Residue replacements in a nanobody designed against a Sphingomonas STAS/SEC14 domain-containing protein

The surface covered by the binder consisted of a mostly helical face and an adjoining strand of the target, a STAS/SEC14 domain-containing protein from Sphingomonas. The binder was a nanobody (VHH). All structures and binding changes described here were predicted by computation, not observed in experiments.

Target sequence: MEALIEPSYAVAIEPDHRLLHVAVRGFWSAAMLPGYIAELLRQIAVLDTGQGCDRVLVDMTDYPIQSREIAEAHCRFIVHGRTHVGAATAIVMRSVLSRLQAKRMANIAGHELFDDEPAARAWLMTQPVRR

Starting binder sequence: EVQLLESGGGEVQPGGSLRLSCAASGFTFKSSVLSWYRQAPGKQREWVSTIIVKDMTYYAESVKGRFTISRDNAKNTLYLQMSSLRAEDTAVYYCAKHKGTGDSGTRDTAENAYWGQGTLVTVKP

Predicted starting complex, target first:
Amino acid sequence: MEALIEPSYAVAIEPDHRLLHVAVRGFWSAAMLPGYIAELLRQIAVLDTGQGCDRVLVDMTDYPIQSREIAEAHCRFIVHGRTHVGAATAIVMRSVLSRLQAKRMANIAGHELFDDEPAARAWLMTQPVRR
Amino acid sequence: EVQLLESGGGEVQPGGSLRLSCAASGFTFKSSVLSWYRQAPGKQREWVSTIIVKDMTYYAESVKGRFTISRDNAKNTLYLQMSSLRAEDTAVYYCAKHKGTGDSGTRDTAENAYWGQGTLVTVKP
Repeated sequence: MEALIEPSYAVAIEPDHRLLHVAVRGFWSAAMLPGYIAELLRQIAVLDTGQGCDRVLVDMTDYPIQSREIAEAHCRFIVHGRTHVGAATAIVMRSVLSRLQAKRMANIAGHELFDDEPAARAWLMTQPVRR
Repeated sequence: EVQLLESGGGEVQPGGSLRLSCAASGFTFKSSVLSWYRQAPGKQREWVSTIIVKDMTYYAESVKGRFTISRDNAKNTLYLQMSSLRAEDTAVYYCAKHKGTGDSGTRDTAENAYWGQGTLVTVKP
């Protein structure tokens, strides 16, 4: 019996590294999108550069495969926000199956996939900073 | 100060159409996350539709294909075009401007948005 994870998000800034940290959990409905997007935009504005962040870390460790609508919404956010978050993006995913399914998308979208956060963070620090 | 004022509600026949408006002021309109919610008598407020940057739109399953959210950034006005209306669409409709909370992990709640005072839509039996 799989445990039900309550759907949620957390968005934070690590200002010393100009890093946007996003954690998402559980199975989402579209009703969560307005609050999530509003918080993303607020945190990006806090970086005080007008150019967005240098690094993005997305923790999807407890984030199961979503509906098509939610998956497409994430893709649209990535495409729309590249001028503000055109920095290296690392995604942490626990499931081997989920990582295999996401690898094709990551290669197209310029994301890199990891199975643990320390590896993701180390990789982000090696990436060139745009500007 | 954030202000939201809904209008355009009224009585309509089943299958009919109605356009709601929400006049907004006190914030940067075109970069905001804006939604319509509705509350039928005796029920909890439910999400209807959201529009965000570049006019990307999202809809509750119950209204997909029948309702269209849009906005006019020059007039600071949010719209909801409703068509093929049904009795279950009878509700007070609210305009909402979403805000970041600084904290995470919550569903949409009253604390996460500024709300208008609502406009009543009645679909006649």

Residues were numbered sequentially along each chain, not by an antibody scheme. In the starting model, binder V33 (CDR1), T50 (CDR2) and H98 (CDR3) gathered around target P34. Other CDR2 residues covered target I37, A73, R76, F77 and H80, while CDR3 reached target E39 and the strand at Y9 and A10. Each mutant was made from, and compared with, the current lead, initially the starting design.

In terms of predicted binding, H98L in CDR3 made the binder far inferior to the current lead. The histidine had rested against target P34, whereas the leucine mutant could not be placed reliably on the target. The flat, polar ring may have supplied a fit that a branched aliphatic side chain could not.

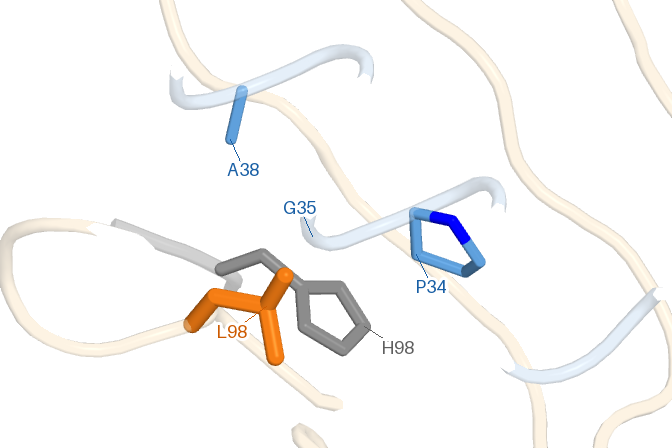
Binder replacement H98L near target P34, G35 and A38, with the old side chain in gray, the new one in orange and target residues in blue. Only one of the repeated predictions is pictured each time, with dashes for its possible hydrogen bonds; the description keeps to bonds found in a majority of the models.

The computed effect of Y59H in CDR2 on binding was about neutral, and the replacement was not kept. Both tyrosine and histidine only grazed target E69, suggesting that the interface depended little on which ring occupied this position.

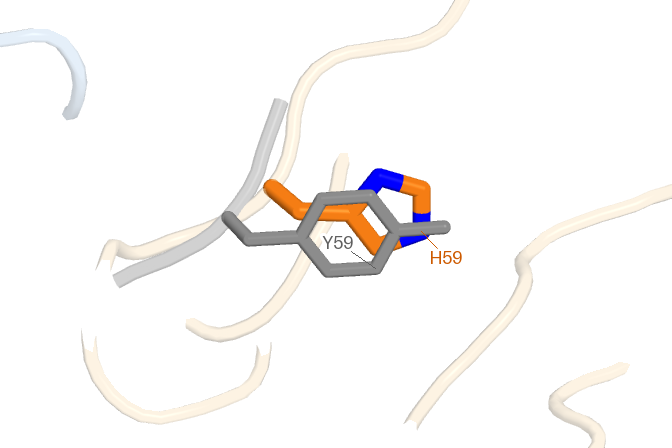
Binder replacement Y59H, with no target residue near enough to be drawn.

D108F, applied to CDR3, yielded a binder predicted to be much looser. The aspartate had lain at the fringe of target A31, P34 and G35, and no dependable complex emerged with phenylalanine. A bulky hydrophobic ring may have crowded this edge or altered the loop, although neither explanation could be checked.

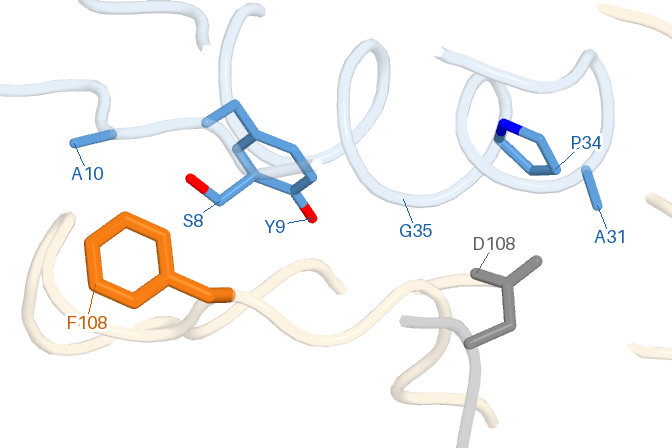
Binder replacement D108F, with the mutant superimposed on the earlier design's pose, beside target S8, Y9, A10, A31, P34 and G35.

For binding the target, D103G in CDR3 was expected to make the nanobody superior to the current lead. The aspartate had made only marginal contact with target E39. Glycine hydrogen-bonded through its backbone to E39 and to the backbone of target V11, and binder T101 gained a hydrogen bond to target Y9. Removing the side chain probably let the loop approach the strand, and may also have relieved repulsion from the acidic E39. This mutant became the current lead.

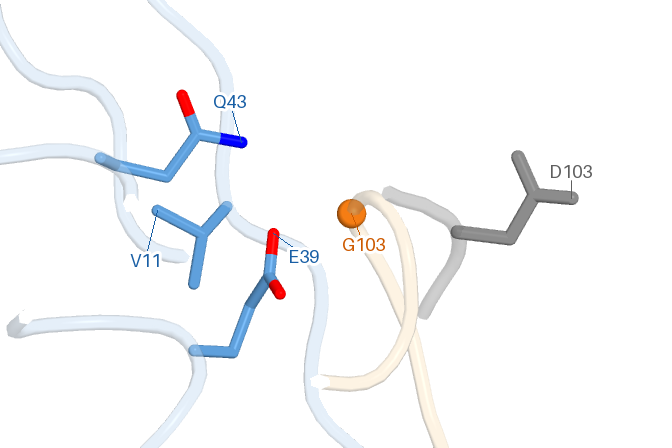
Binder replacement D103G with target V11, E39 and Q43.

The effect of the neighboring replacement G102I on modelled binding was a large reduction. The glycine backbone had formed a hydrogen bond to target E39, whereas isoleucine lacked that bond and merely brushed E39 and R42. A beta-branched residue restricts the backbone, and here it plausibly disfavored the conformation needed for the bond.

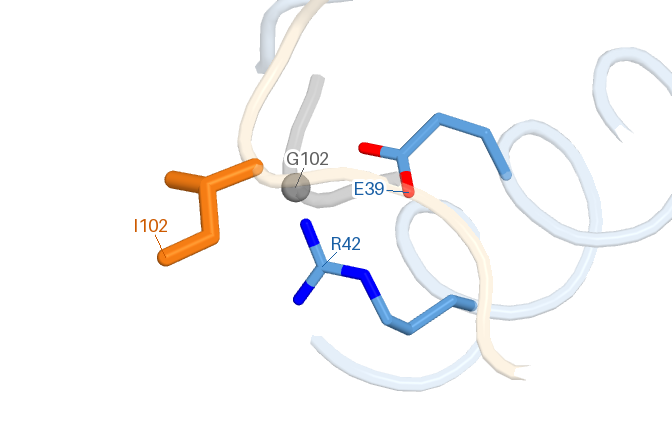
Binder replacement G102I with target E39 and R42.

Introducing V53M into CDR2 yielded a predicted tighter binder. Valine had contacted target H80, and the longer, flexible methionine lay against both F77 and H80, an aromatic pair that may have suited its sulfur-containing side chain. Other contacts shifted too: binder V33 gained packing with target I37, and binder M56 with F77, while binder W47, I52 and K54 lost theirs with target P34, F77 and H80, respectively. V53M was carried forward alongside D103G.

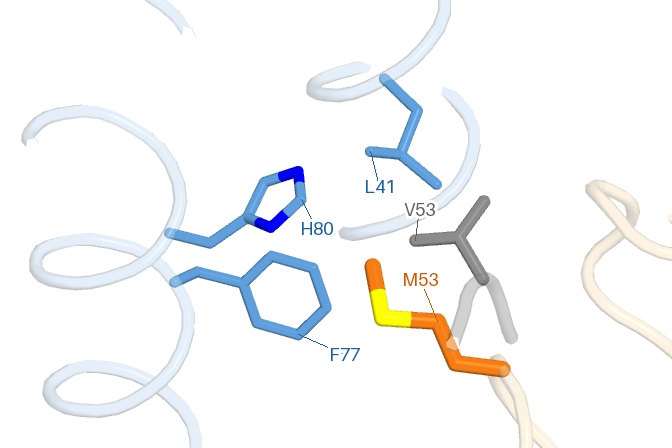
Binder replacement V53M with target L41, F77 and H80.

In terms of computed binding, G105W in CDR3 left the binder inferior to the current lead. Glycine had made a main-chain hydrogen bond with target Y9, while tryptophan instead spread over target S8, Y9, A10, A23 and R25. Binder W47 and Y58 gained packing on the helices, but binder G103 lost its bond to target V11, and binder S104 its contact with A10. The added packing apparently did not repay the disrupted pairing with the strand.

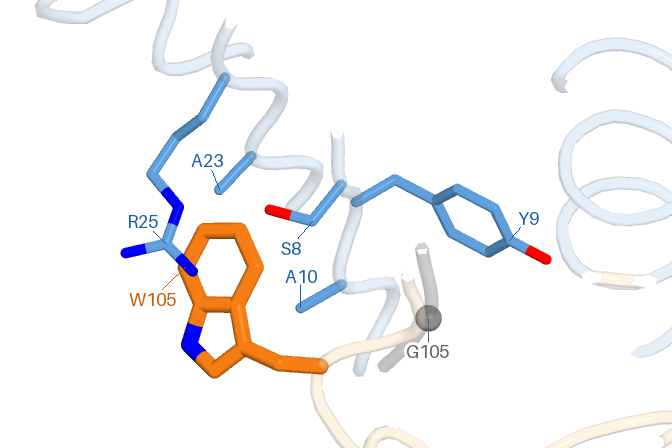
Binder replacement G105W, with the old binder superimposed on the new pose, beside target S8, Y9, A10, A23 and R25.

Judged against the current lead, the predicted effect of Y58R in CDR2 was a steep fall in binding. Tyrosine had packed against target L33 and A73. Arginine kept those contacts and engaged target E69 through packing, a salt bridge and a hydrogen bond to its backbone, while binder T106 gained contact with target S8. These contacts did not explain the result, although a charged group may have been costly to bury beside a nonpolar patch.

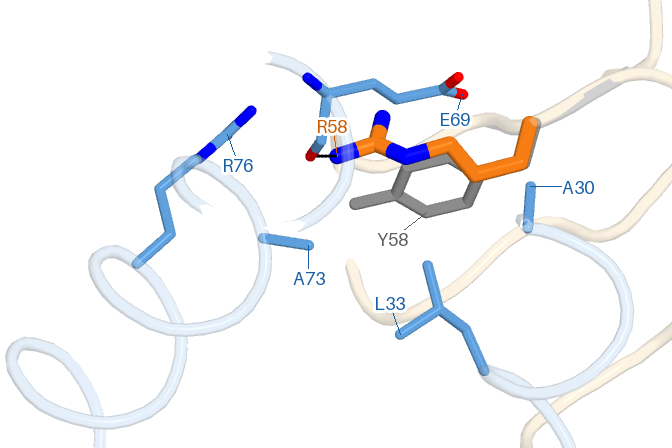
Binder replacement Y58R with target A30, L33, E69, A73 and R76.

S35N in CDR1 and K99N in CDR3, applied together, yielded a binder expected to be far looser. Binder S35 had lightly touched target P34, as binder K99 had target R42, and the double mutant had no well-defined position on the target. Neither replacement was examined alone, so the loss could not be assigned to one of them.

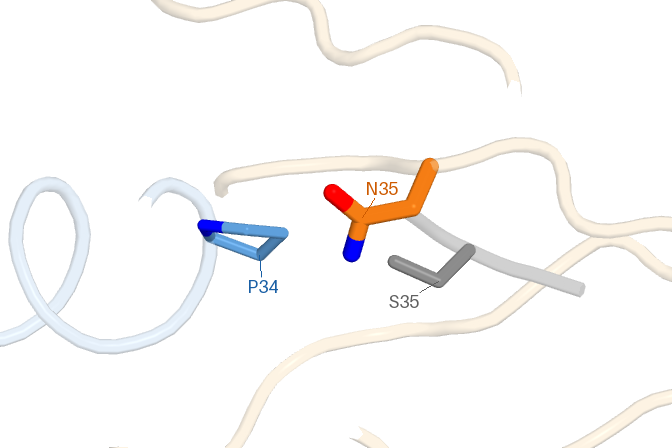
Binder replacement S35N with target P34.

In modelled binding, R107G in CDR3 put the nanobody roughly on par with the current lead, which remained unchanged. Arginine had leaned on target M32, and glycine scarcely reached it. That packing was apparently dispensable, or its loss was offset by greater freedom in the loop.

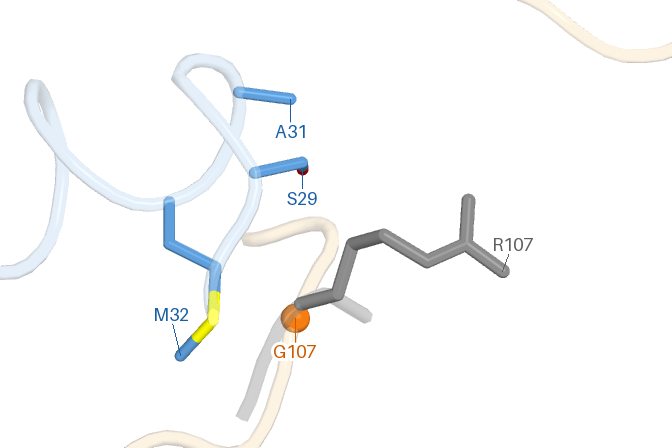
Binder replacement R107G with target S29, A31 and M32.

The computed effect of S35W on binding was a severe reduction. Serine had sat just within reach of target P34, and with tryptophan the arrangement of the complex became uncertain. Limited room beside the proline would account for this, and would also be compatible with the earlier double mutant containing S35N.

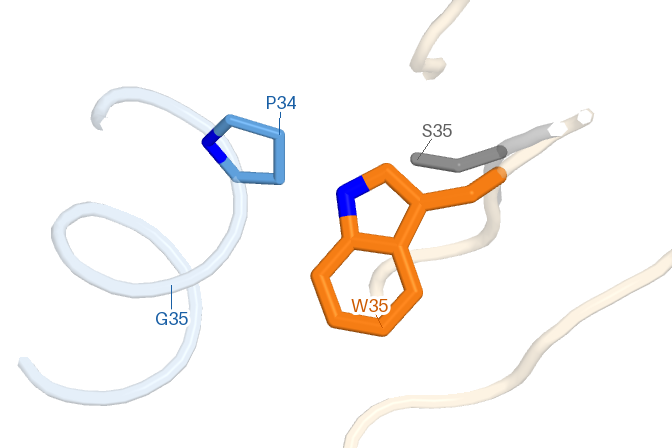
Binder replacement S35W with target P34 and G35.

Placing G100Y in CDR3 gave a much looser binder in the prediction. Glycine had only skirted target A38 and E39. Tyrosine packed against A38 and R42, but binder V33 lost its contact with target I37. The ring may have made its own contacts at the expense of the binder's close seating on this helix.

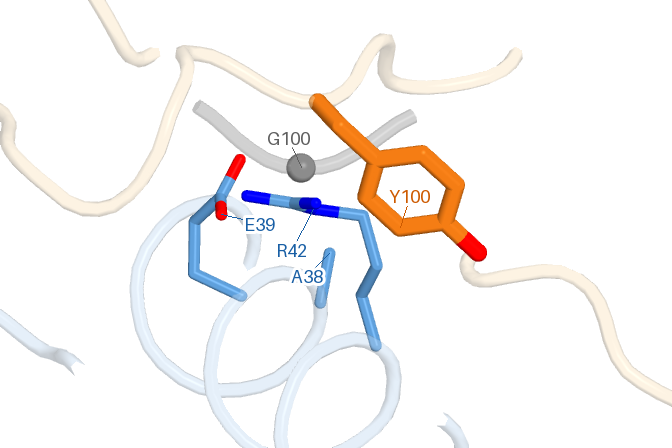
Binder replacement G100Y with target A38, E39 and R42.

With respect to expected binding, G105I made the binder inferior to the current lead. Isoleucine exchanged the main-chain hydrogen bond with target Y9 for packing on the same residue. Binder S104 again lost contact with target A10, although binder Y58 gained contacts with target I37 and R76. Both an aromatic and an aliphatic side chain had thus displaced the same bond, suggesting that position 105 contributed chiefly through its backbone.

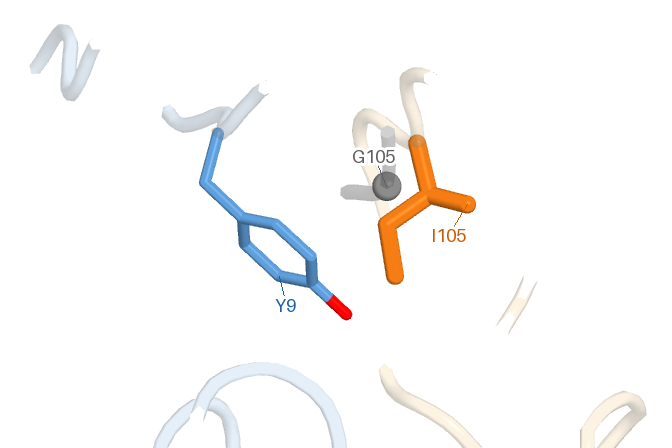
Binder replacement G105I with target Y9.

The effect of H98Y on predicted binding was a large decrease. Histidine had contacted target P34, whereas tyrosine lay against G35 and A38. Binder W47, Y58 and R107 gained contacts with target P34, I37 and P7, respectively, but binder V33 came away from P34, and binder T101 and G102 lost their backbone hydrogen bonds to target E39. Taken with H98L, this suggested that neither hydrophobicity nor aromaticity could stand in for the size and polarity of histidine.

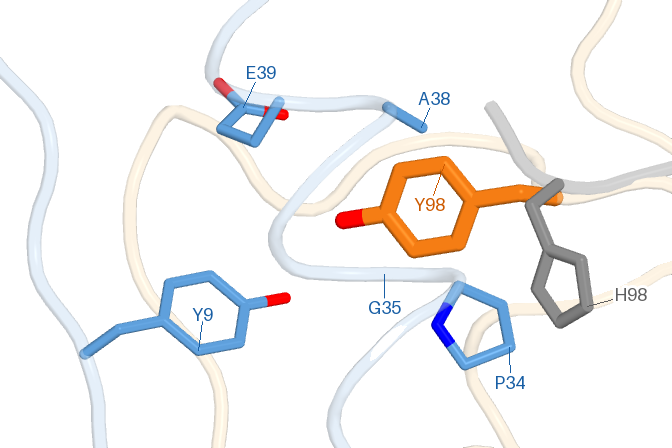
Binder replacement H98Y with target Y9, P34, G35, A38 and E39.

R107G and T109G, applied together to CDR3, yielded a binder computed to be tighter, and both were kept. Position 107 went from packing on target M32 to faint contact with A31 and M32, while position 109 gave up a glancing contact with target Y9 and had no stable partner. Elsewhere, binder D55 gained a salt bridge with target R76, binder D108 settled against target A31, and binder M56 lost contact with target F77. Because R107G alone had been about neutral, the gain probably required T109G, either by itself or in combination. Flexibility on both sides of D108 may have eased the fit of the loop.

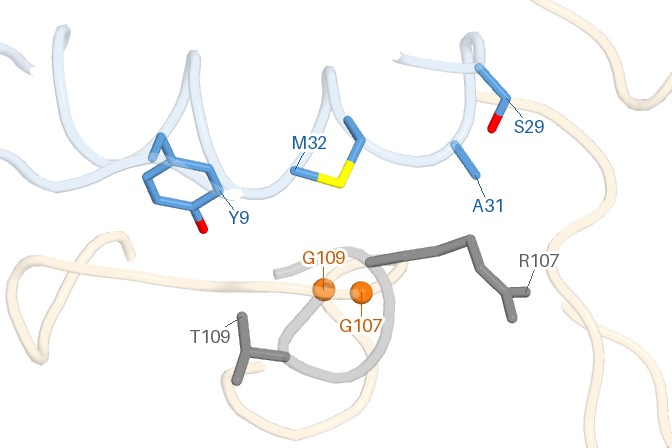
Binder replacements R107G and T109G with target Y9, S29, A31 and M32.

The best design overall carried V53M, D103G, R107G and T109G. It ranked far above the starting design in predicted binding, and its interface was modelled with confidence.

Final binder sequence: EVQLLESGGGEVQPGGSLRLSCAASGFTFKSSVLSWYRQAPGKQREWVSTIIMKDMTYYAESVKGRFTISRDNAKNTLYLQMSSLRAEDTAVYYCAKHKGTGGSGTGDGAENAYWGQGTLVTVKP

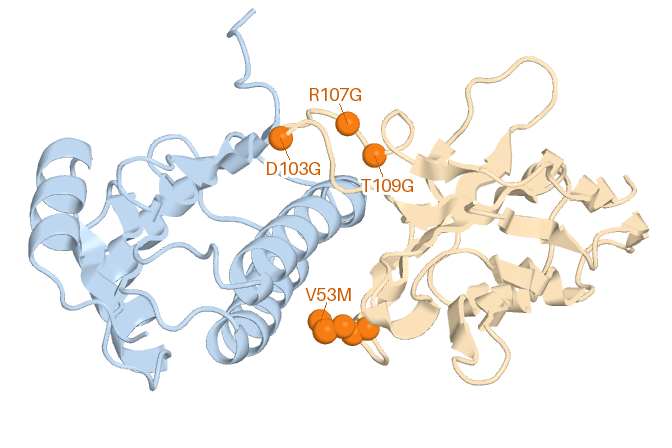
The whole final complex, with the target in pale blue, the binder in pale orange and side chains that differ from the start as orange spheres.

On the target helices, the predictions favored closely fitted side chains. Binder V33, T50 and H98 surrounded target P34, with histidine preferred at 98 and a small serine at nearby position 35. Methionine was preferred to valine at binder position 53, beside target H80, and tyrosine to arginine at 58, over target L33 and A73. Binder W47 on target A30 and A31, binder I52 on target I37, and salt bridges from binder D55 and K64 to target R76 and E69 also supported this face, although those positions were not varied.

Along the target strand and around target E39 and R42, the predictions favored a glycine-rich CDR3 that bonded through its backbone. Glycine was preferred at binder positions 100, 102, 103 and 105, and as a pair at 107 and 109 flanking a retained D108. The changes to avoid were bulky side chains at binder positions 35, 100, 102, 105 and 108, leucine or tyrosine at 98, and arginine at 58. Extra packing was disfavored whenever it came at the cost of the loop's backbone hydrogen bonds.